# Reading an antibody interface on a DUF6504 protein

The target is a DUF6504 domain-containing protein from Anaerolineae, possibly just one domain of it.

Target sequence: MTRLWKNQVIYVLSLDAQPASFRWRGRSHRITHISERRRIDKYWWRDRIWRDYYTVLTHTNMLVEIYHDLLTDHWYLQRVYD

The binder is an antibody Fv, starting as: VH: EVQLVESGGGLVQPGKSLKLSCEASGFIFSDYDLHWVRQAPGRGLESVAYIRIAPGSIKYADAVKGRFTVSRDNAKNLLFLQMNILKSEDTAMYYCARGGNAFEYWGQGTMVTVSS VL: DIQMTQSPSSLPASLGDRVTINCQASQDIDFYLNWYQQKPGKAPKLLIYYGDLLYDGVPSRFSGSGSGRDSSFTISSLESEDIGSYYCQQALDPDLTFGPGTKLEIK

This is the structural model for those sequences.
Amino acid sequence: MTRLWKNQVIYVLSLDAQPASFRWRGRSHRITHISERRRIDKYWWRDRIWRDYYTVLTHTNMLVEIYHDLLTDHWYLQRVYD
Amino acid sequence: EVQLVESGGGLVQPGKSLKLSCEASGFIFSDYDLHWVRQAPGRGLESVAYIRIAPGSIKYADAVKGRFTVSRDNAKNLLFLQMNILKSEDTAMYYCARGGNAFEYWGQGTMVTVSS
Amino acid sequence: DIQMTQSPSSLPASLGDRVTINCQASQDIDFYLNWYQQKPGKAPKLLIYYGDLLYDGVPSRFSGSGSGRDSSFTISSLESEDIGSYYCQQALDPDLTFGPGTKLEIK
């Protein structure tokens, strides 16, 4: 059981305000299932963290956690589950 | 039911200003990216401006940059387009559209005619 | 800036025909391409997203294919309600550029 902690910028195509695909390391990954979504909004008075987290399954059965940084409008790949 | 209703179009002289509004209902407005897309009579579709859920994530087409301002009021479910220094080439139907990369819902549009 | 072209610009067709509309991008856009239908006097309507996926409620006679720079849109058997204009739109970069459109008419 290995967890990879990575904070890499990715490109995400959304539909109906949910991620539908992401591009990582020059490859496109279609999202087939979103198992969890949660919004974090903390520390608004200092260094605000405002993010939408998604745990998603790809068409190749890769399980990942991605997030949308709502302050910068960037998406990140945070974790790849083994 | 998702609805987007544009208003504020009309006849206006070149160099003047007009403010368009789009009232949204049937979804959590603050969760969605929004776009203005226009269509000149007999012509194709052209992206004009978007405003994303992230603050300050705004983009304009080159043809309108510096003249148009997009904004949103999440408390009132309103999207706005302030159009300054209007030109005859701005004559178009203006649509409000919902979506970040694909536009899954569209309003019926409001017509803006810029003519002397 | 990604430029989009479509062919043909106008397409007369008969009921029951198989209709194909082509879309080309000025650079590789992978499968980040959408298709819209605009009936006369109406707002556009999303049909196909992510290259080949049908949006909810869209009839199965509509399909999309292709990737990279070349994509196509197909109506397997033309119906009278399919009259209108069809637009491709790239979703790779923030400009979200539309193609010029293809006008589909019953001859």
């Amino acid at each position: 059981m290995t967890r990879l902690w990575k904070n890499q910028v990715i490109y995400v195509l959304s539909l109906d305000a949910q991620p539908a695909s992401f591009r990582w390391r020059g490859r496109s990954h279609r999202i087939t299932h979103i198992s969890e979504r949660r919004r974090i909004d903390k520390y608004w008075w200092r260094d605000r963290i405002w993010r939408d987290y998604y745990t998603v399954l790809t068409h190749t059965n890769m399980l990942v956690e991605i997030y949308h940084d709502l302050l910068t409008d960037h998406w990140y790949l945070q974790r790849v589950y083994d | 039911e998702v609805q987007l209703v544009e208003s504020g179009g009309g006849l206006v002289q070149p160099g003047k200003s007009l403010k368009l509004s789009c009232e949204a209902s049937g979804f959590i407005f603050s969760d969605y990216d929004l776009h203005w897309v226009r269509q000149a009579p007999g012509r194709g579709l052209e992206s004009v401006a978007y405003i994303r859920i992230a603050p300050g994530s705004i983009k304009y087409a080159d043809a309108v940059k510096g003249r148009f301002t997009v904004s949103r009021d999440n408390a009132k479910n309103l999207l706005f387009l302030q159009m300054n220094i209007l030109k005859s080439e701005d004559t178009a139907m203006y649509y409000c559209a919902r979506g970040g990369n694909a536009f899954e819902y569209w309003g019926q549009g409001t017509m803006v005619t810029v003519s002397s | 800036d990604i430029q989009m072209t479509q062919s043909p610009s106008s397409l007369p067709a008969s009921l029951g025909d198989r209709v194909t509309i082509n879309c080309q991008a000025s650079q590789d856009i992978d499968f980040y391409l959408n298709w819209y239908q605009q009936k006369p006097g109406k707002a556009p309507k999303l049909l196909i997203y992510y290259g080949d996926l049908l949006y909810d409620g869209v009839p199965s006679r509509f399909s999309g294919s292709g990737s990279g720079r070349d994509s196509s849109f197909t109506i397997s058997s033309l119906e009278s309600e399919d009259i209108g204009s069809y637009y491709c739109q790239q979703a790779l970069d923030p400009d979200l550029t539309f193609g010029p459109g293809t006008k589909l008419e019953i001859k």

The site spans strand residues Y11–L15, A20–R23, S28–R30, R39, W50 and D73, plus loop residues D16, A17 and L70–T72. Antibody residues are marked VH or VL and numbered sequentially along each chain; unmarked residues are the target's. All structures and binding changes here are computed, and none has been measured. Each variant is compared with the working design, the best so far.

## The central strand and its surroundings

If the starting design acquires VH D31→N, VH S57→V and VH A102→T, which way does predicted binding move? Upward, and all three are carried forward. VH T102 packs on L15, which alanine only grazed, and hydrogen-bonds to the S14 backbone. VH N31 trades a salt bridge with R39 for a hydrogen bond, while VH V57 still rests on D73 without serine's hydrogen bond. A closer fit along the strand may help, but no replacement can be credited alone.

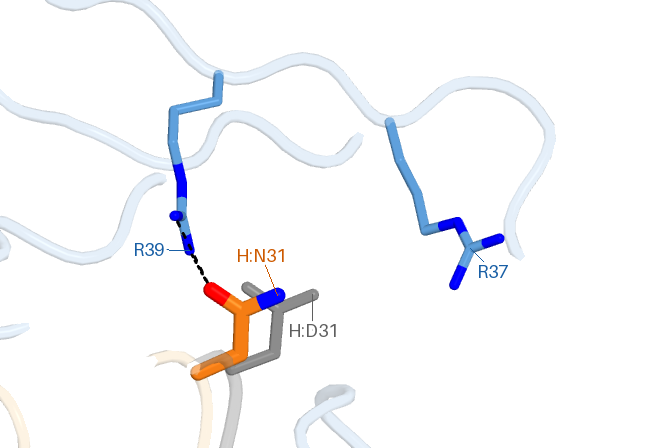
VH D31→N near target R37 and R39, with the old side chain gray, the new one orange and target residues blue. In every panel, a dashed line is a polar contact in that particular model; the text follows the consensus of the predictions, so the two can differ.

Is a variant with VL D30→L, VL Y50→Q and VL Y55→N expected to keep, gain or lose binding? It is likely to lose a great deal, and it has no reliable pose. VL D30 paired with R23, VL Y50 lay against L13, S21 and R30, and VL Y55 contacted L15 and D16. Removing a charge and two rings plausibly strips away too much.

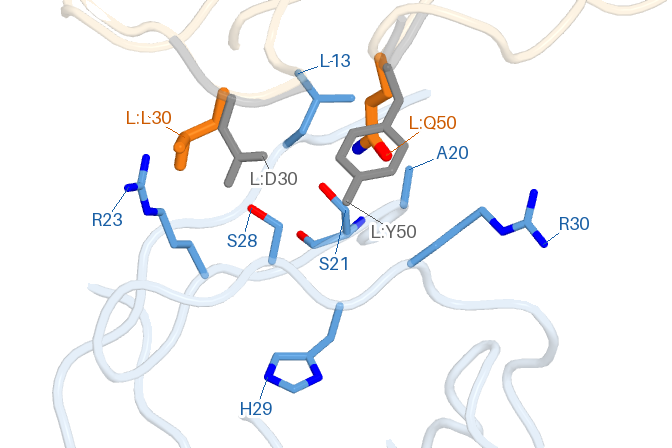
VL Y50→Q and VL D30→L, overlaid on the earlier pose near target L13, R23 and R30.

Do VH N101→F, VL Y32→G and VL Y49→W make a better binder? No, a far poorer one is predicted, with its placement uncertain. VH N101 hydrogen-bonded to the V12 and S14 backbone, which a phenyl ring cannot do. Glycine has nothing to replace the packing of VL Y32 on L13 and R23, and tryptophan may crowd L15 and A20.

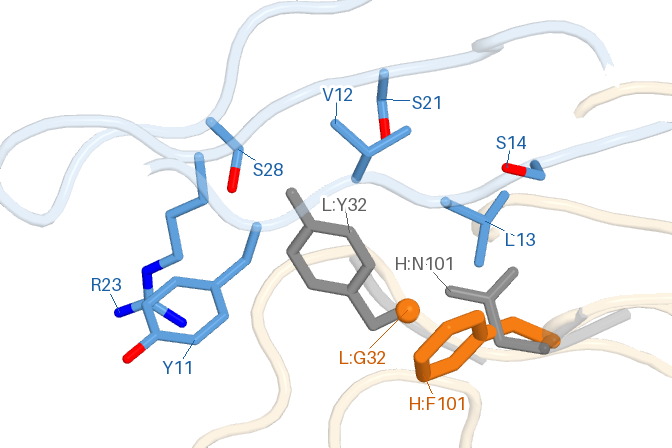
VH N101→F and VL Y32→G, overlaid on the earlier pose near target V12, L13, S14 and R23.

## Around L70, R23 and D16

With VH P55→W and VL D30→E, would the antibody hold on more firmly? No, less firmly, by prediction. Glutamate keeps the R23 salt bridge and S28 hydrogen bond. VH residue 55 exchanges packing on W50 for a backbone hydrogen bond with L70, and VH R52 stops packing on D73. Losing proline's rigidity may unsettle CDR-H2, though the longer acid could also contribute.

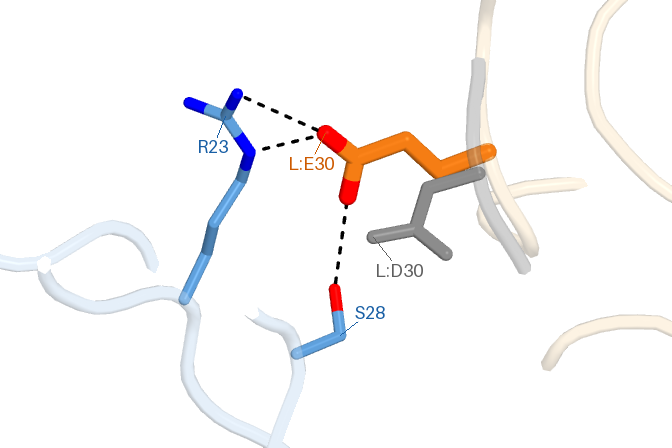
VL D30→E beside target R23 and S28.

Suppose the working design takes VH I53→R and VL D30→F: where does binding go? Sharply downward, most likely, and no trustworthy pose emerges. VH I53 offered L70 a nonpolar partner, and VL D30 offered R23 an opposite charge. Both chemical matches disappear, which may explain the fall.

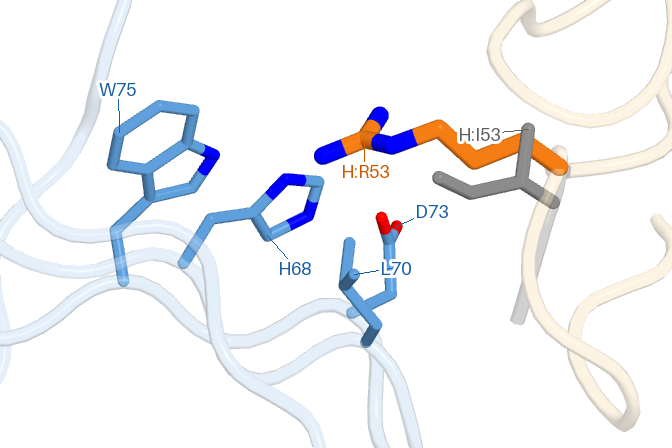
VH I53→R, overlaid on the earlier pose near target H68, L70 and D73.

Should VH A54→S with VL Y55→F keep, gain or lose binding? A gain is predicted, and both join the working design. The serine hydroxyl adds hydrogen bonds to the backbone of L70 and D73. Phenylalanine stays on L15 but gives up the hydrogen bond to D16, which now gets one from VH Y32. The ring therefore seems to matter more than its hydroxyl at VL 55.

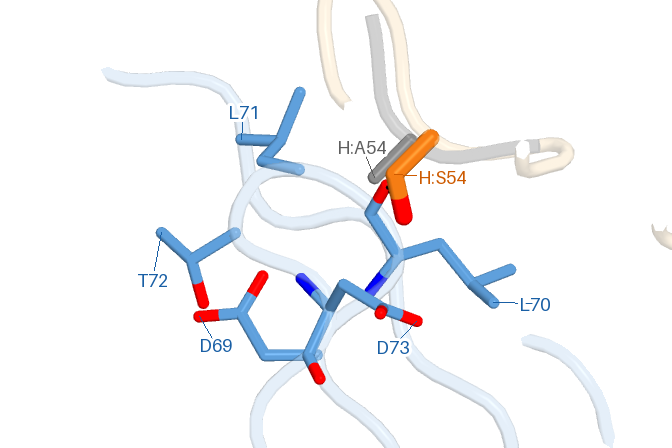
VH A54→S beside target L70 through D73.

Is the version with VH R98→K, VL Y32→L and VL F55→W an improvement? No, it is predicted to be much weaker, and cannot be placed confidently. Lysine keeps the charge but may not reproduce arginine's geometry at D16. Leucine lacks the broad ring that covered Y11, L13 and R23, and tryptophan adds bulk at L15. Conserving chemical class may not be enough here.

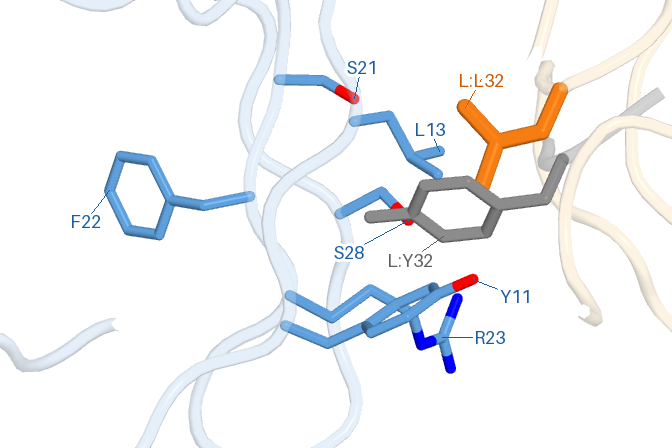
VL Y32→L near target Y11, L13 and R23.

## CDR-H2 and the D73 edge

Would VH R52→S and VH G100→S tighten the grip? Yes, the modelled grip is firmer, and both are kept. The salt bridge from VH R52 to D73 goes, as do the contacts of VH S54. Instead, VH Y50 hydrogen-bonds to D73 and VH V57 reaches T72. VH S100 merely brushes S14. Removing a long side chain may let its neighbors settle in, although the contacts do not clearly account for the gain.

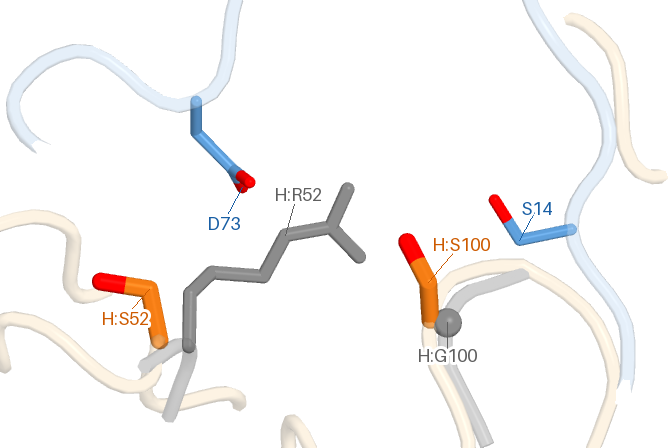
VH R52→S and VH G100→S with target D73 and S14.

Given VH G56→N and VL P94→L, which direction does binding take? Probably downward. Neither original residue touches the target steadily. Asparagine adds a hydrogen bond to the L71 backbone, while leucine finds no partner and nearby VL L92 stops packing on Y11. Glycine and proline often set loop shape, so the cost may be conformational.

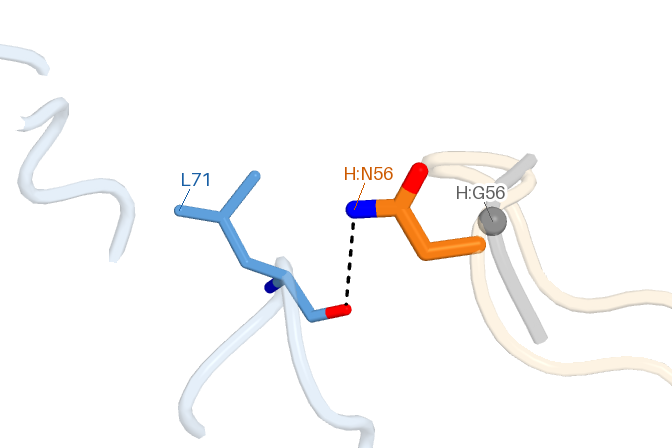
VH G56→N beside target L71.

What is expected of VH G56→N paired with VH P55→S: binding kept, gained or lost? Some is likely lost. The L71 hydrogen bond appears again, and serine, like the proline at this stage, makes no steady contact. Elsewhere, VH N101 loses its bond to V12, and VL Y32 loses its Y11 packing and R23 backbone bond. One new peripheral bond apparently cannot offset a loosened center.

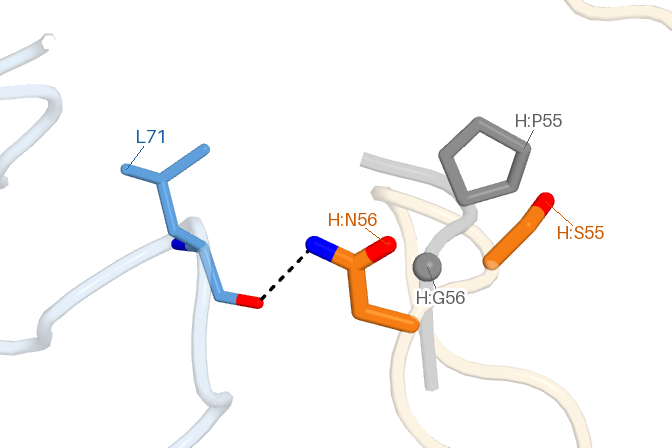
VH G56→N and VH P55→S near target L71.

## CDR-H3 and the Y11–D16 stretch

Does combining VH N31→G, VH N101→L and VL Y32→R give a better binder? No, the prediction is far poorer and the pose unresolved. Glycine cannot supply the side-chain bond to R39. Leucine is close to asparagine in size but lacks the amide that bonded to Y11, V12 and S14. Arginine would put a positive charge beside R23, perhaps adding repulsion.

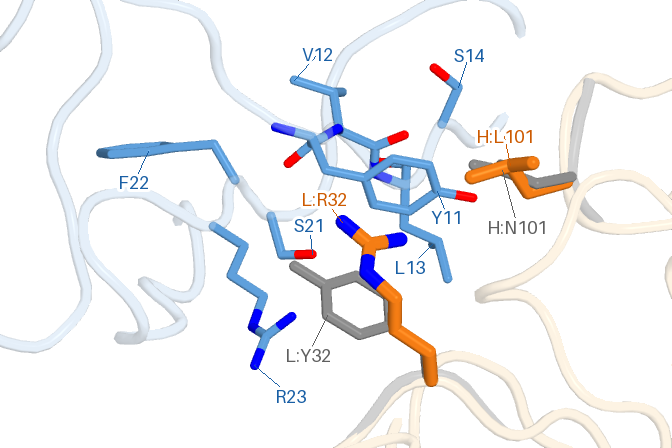
VL Y32→R and VH N101→L, overlaid on the earlier pose near target Y11–S14 and R23.

Would the antibody bind more firmly with VH R98→N and VH S100→N? No, far less firmly, according to the prediction. VH N100 gains packing on L13 and S14 and a bond to the S14 backbone. But the VH R98 salt bridge vanishes, acidic VH E104 sits close to D16, and CDR-H2 loses packing on L70, T72 and D73. The arginine may be needed to balance those neighboring acids.

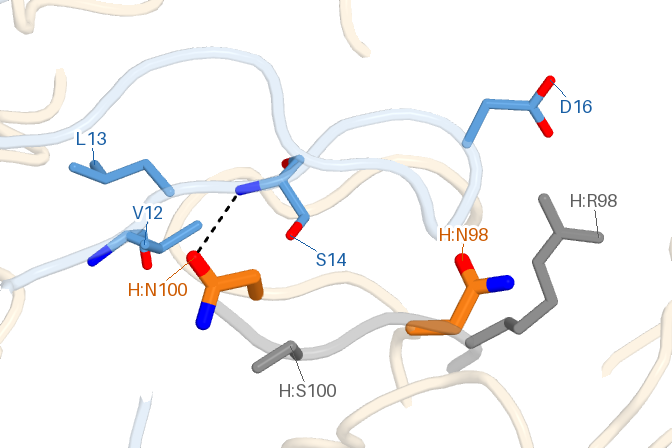
VH S100→N and VH R98→N near target L13, S14 and D16.

If VH I53→V, VH T102→S and VH E104→Q go in together, how does binding shift? Steeply downward, most likely, with no dependable pose. The first two each trim a carbon from a side chain that packed on a leucine, L70 and L15 respectively. The third neutralizes a residue that touched L15 and the D16 backbone. Small losses may add up, but the cause remains unclear.

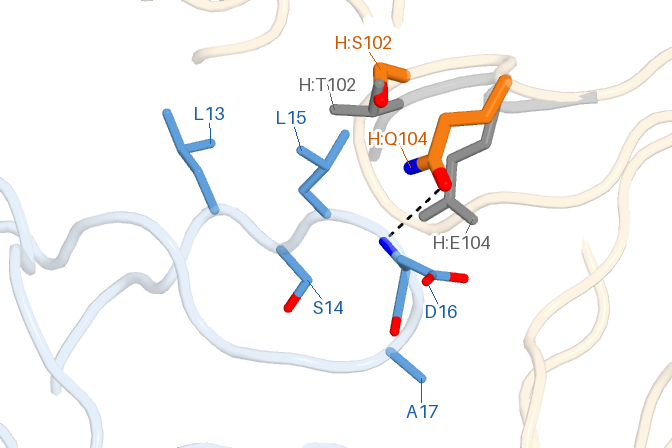
VH E104→Q and VH T102→S near target L15 and D16.

## The surfaces at L15, L70 and R23

Are VL Y49→K and VL Y50→A expected to preserve, raise or lower binding? They are likely to lower it greatly. Lysine still touches L15, but VL F55 no longer does. Alanine replaces ring packing on S21 and R30 with a backbone bond to R30, and VL L53 loses that arginine too. The two tyrosines probably provide a broad surface that these replacements cannot match.

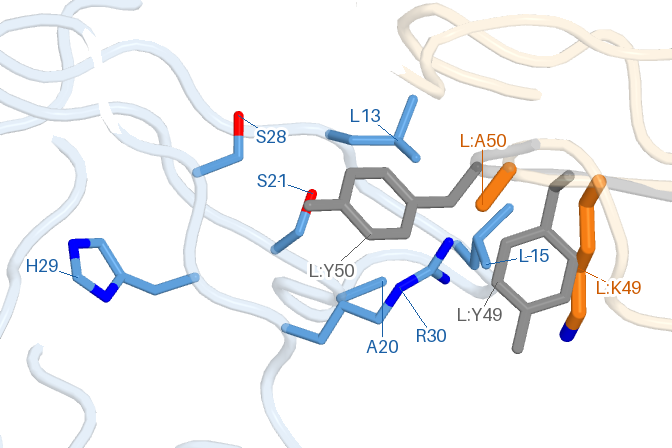
VL Y50→A and VL Y49→K near target L15, S21 and R30.

Does a variant carrying VH I53→T and VH P55→E outperform the working design? No, it is predicted to be weaker. Threonine, smaller and more polar, loses the packing on L70, and glutamate finds no steady partner. Either the missing nonpolar contact or the missing proline could be responsible.

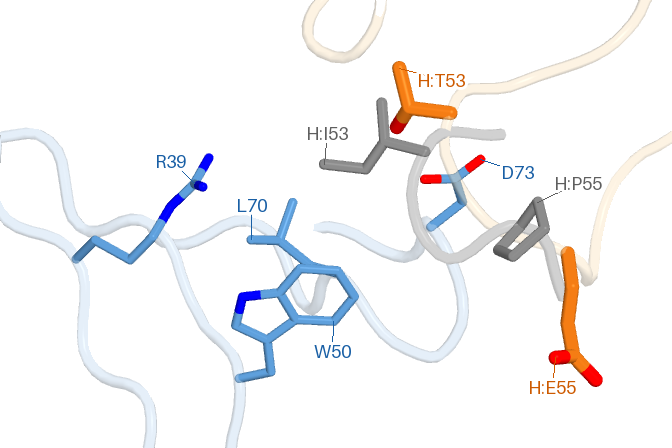
VH I53→T and VH P55→E near target W50, L70 and D73.

Had the antibody received VH F103→L and VL L92→D, would its hold be stronger? No, the computed hold is much weaker. VL D92 forms a salt bridge with R23, but VL D30 loses its own, and the packing and backbone bond from VL 92 to Y11 disappear. R23 thus merely changes partners. VH 103 has no steady target contact either way, so any effect there is probably indirect.

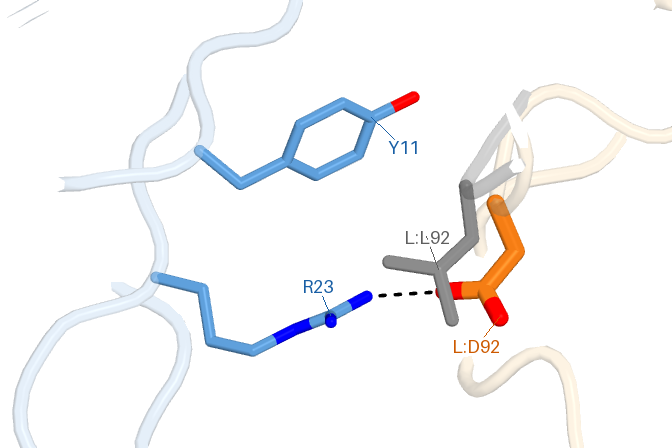
VL L92→D beside target Y11 and R23.

Where would VL D30→L and VL Y49→L send binding? Far downward, by prediction. The leucines still touch R23 and L15 respectively, but the R23 salt bridge is gone. VH T102 also leaves L15, and VL Y32 loses its bond to the R23 backbone. Simple contact seems a poor substitute for the original charge and ring.

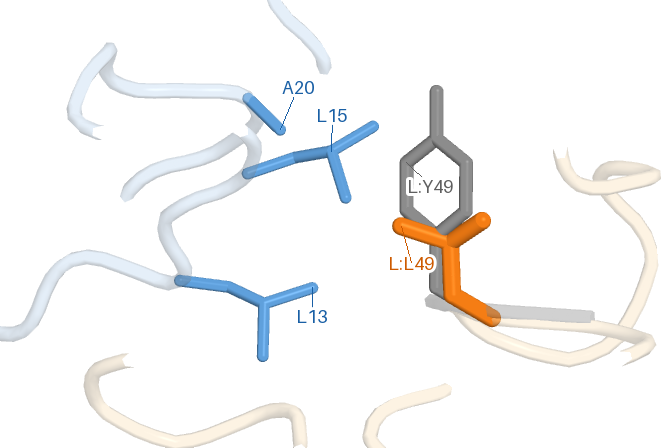
VL Y49→L near target L13, L15 and A20.

## What the target asks of a binder

The best design carries VH D31→N, R52→S, A54→S, S57→V, G100→S and A102→T, with VL Y55→F. It is predicted to bind far better than the start, with a confidently modelled interface.

Its sequence is: VH: EVQLVESGGGLVQPGKSLKLSCEASGFIFSNYDLHWVRQAPGRGLESVAYISISPGVIKYADAVKGRFTVSRDNAKNLLFLQMNILKSEDTAMYYCARGSNTFEYWGQGTMVTVSS VL: DIQMTQSPSSLPASLGDRVTINCQASQDIDFYLNWYQQKPGKAPKLLIYYGDLLFDGVPSRFSGSGSGRDSSFTISSLESEDIGSYYCQQALDPDLTFGPGTKLEIK

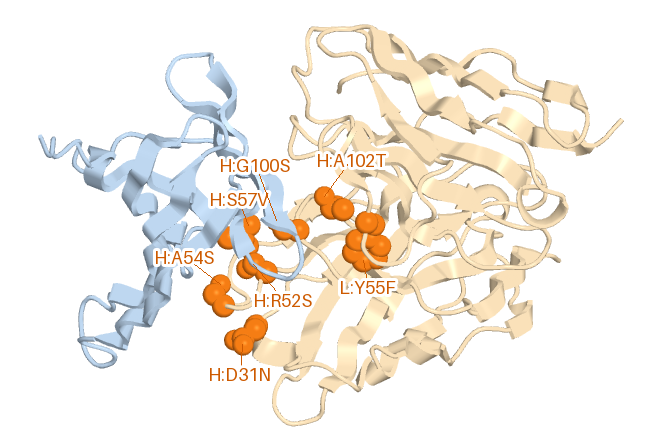
The final complex, with the target pale blue, the antibody pale orange and side chains that differ from the start as orange spheres.

Because replacements come in groups, these preferences are inferences. Along Y11–L15, the predictions favor an amide at VH 101 for backbone bonding, threonine at VH 102, leucine at VL 92, and aromatic rings at VL 32, 49 and 55. Tyrosine at VL 50 extends the cover to S21 and R30.

They also favor two charge pairs, VH R98 with D16 and VL D30 with R23. L70 suits isoleucine at VH 53, while D73 is served by VH Y50 and VH V57 without a salt bridge. A neutral amide at VH 31 suffices for R39.

The predictions argue against shrinking or enlarging the aromatic rings, making VH 101 nonpolar, removing either charge pair, or replacing VH P55 and VH G56. A new hydrogen bond or salt bridge is a poor bargain when it comes at the expense of contacts along the central strand.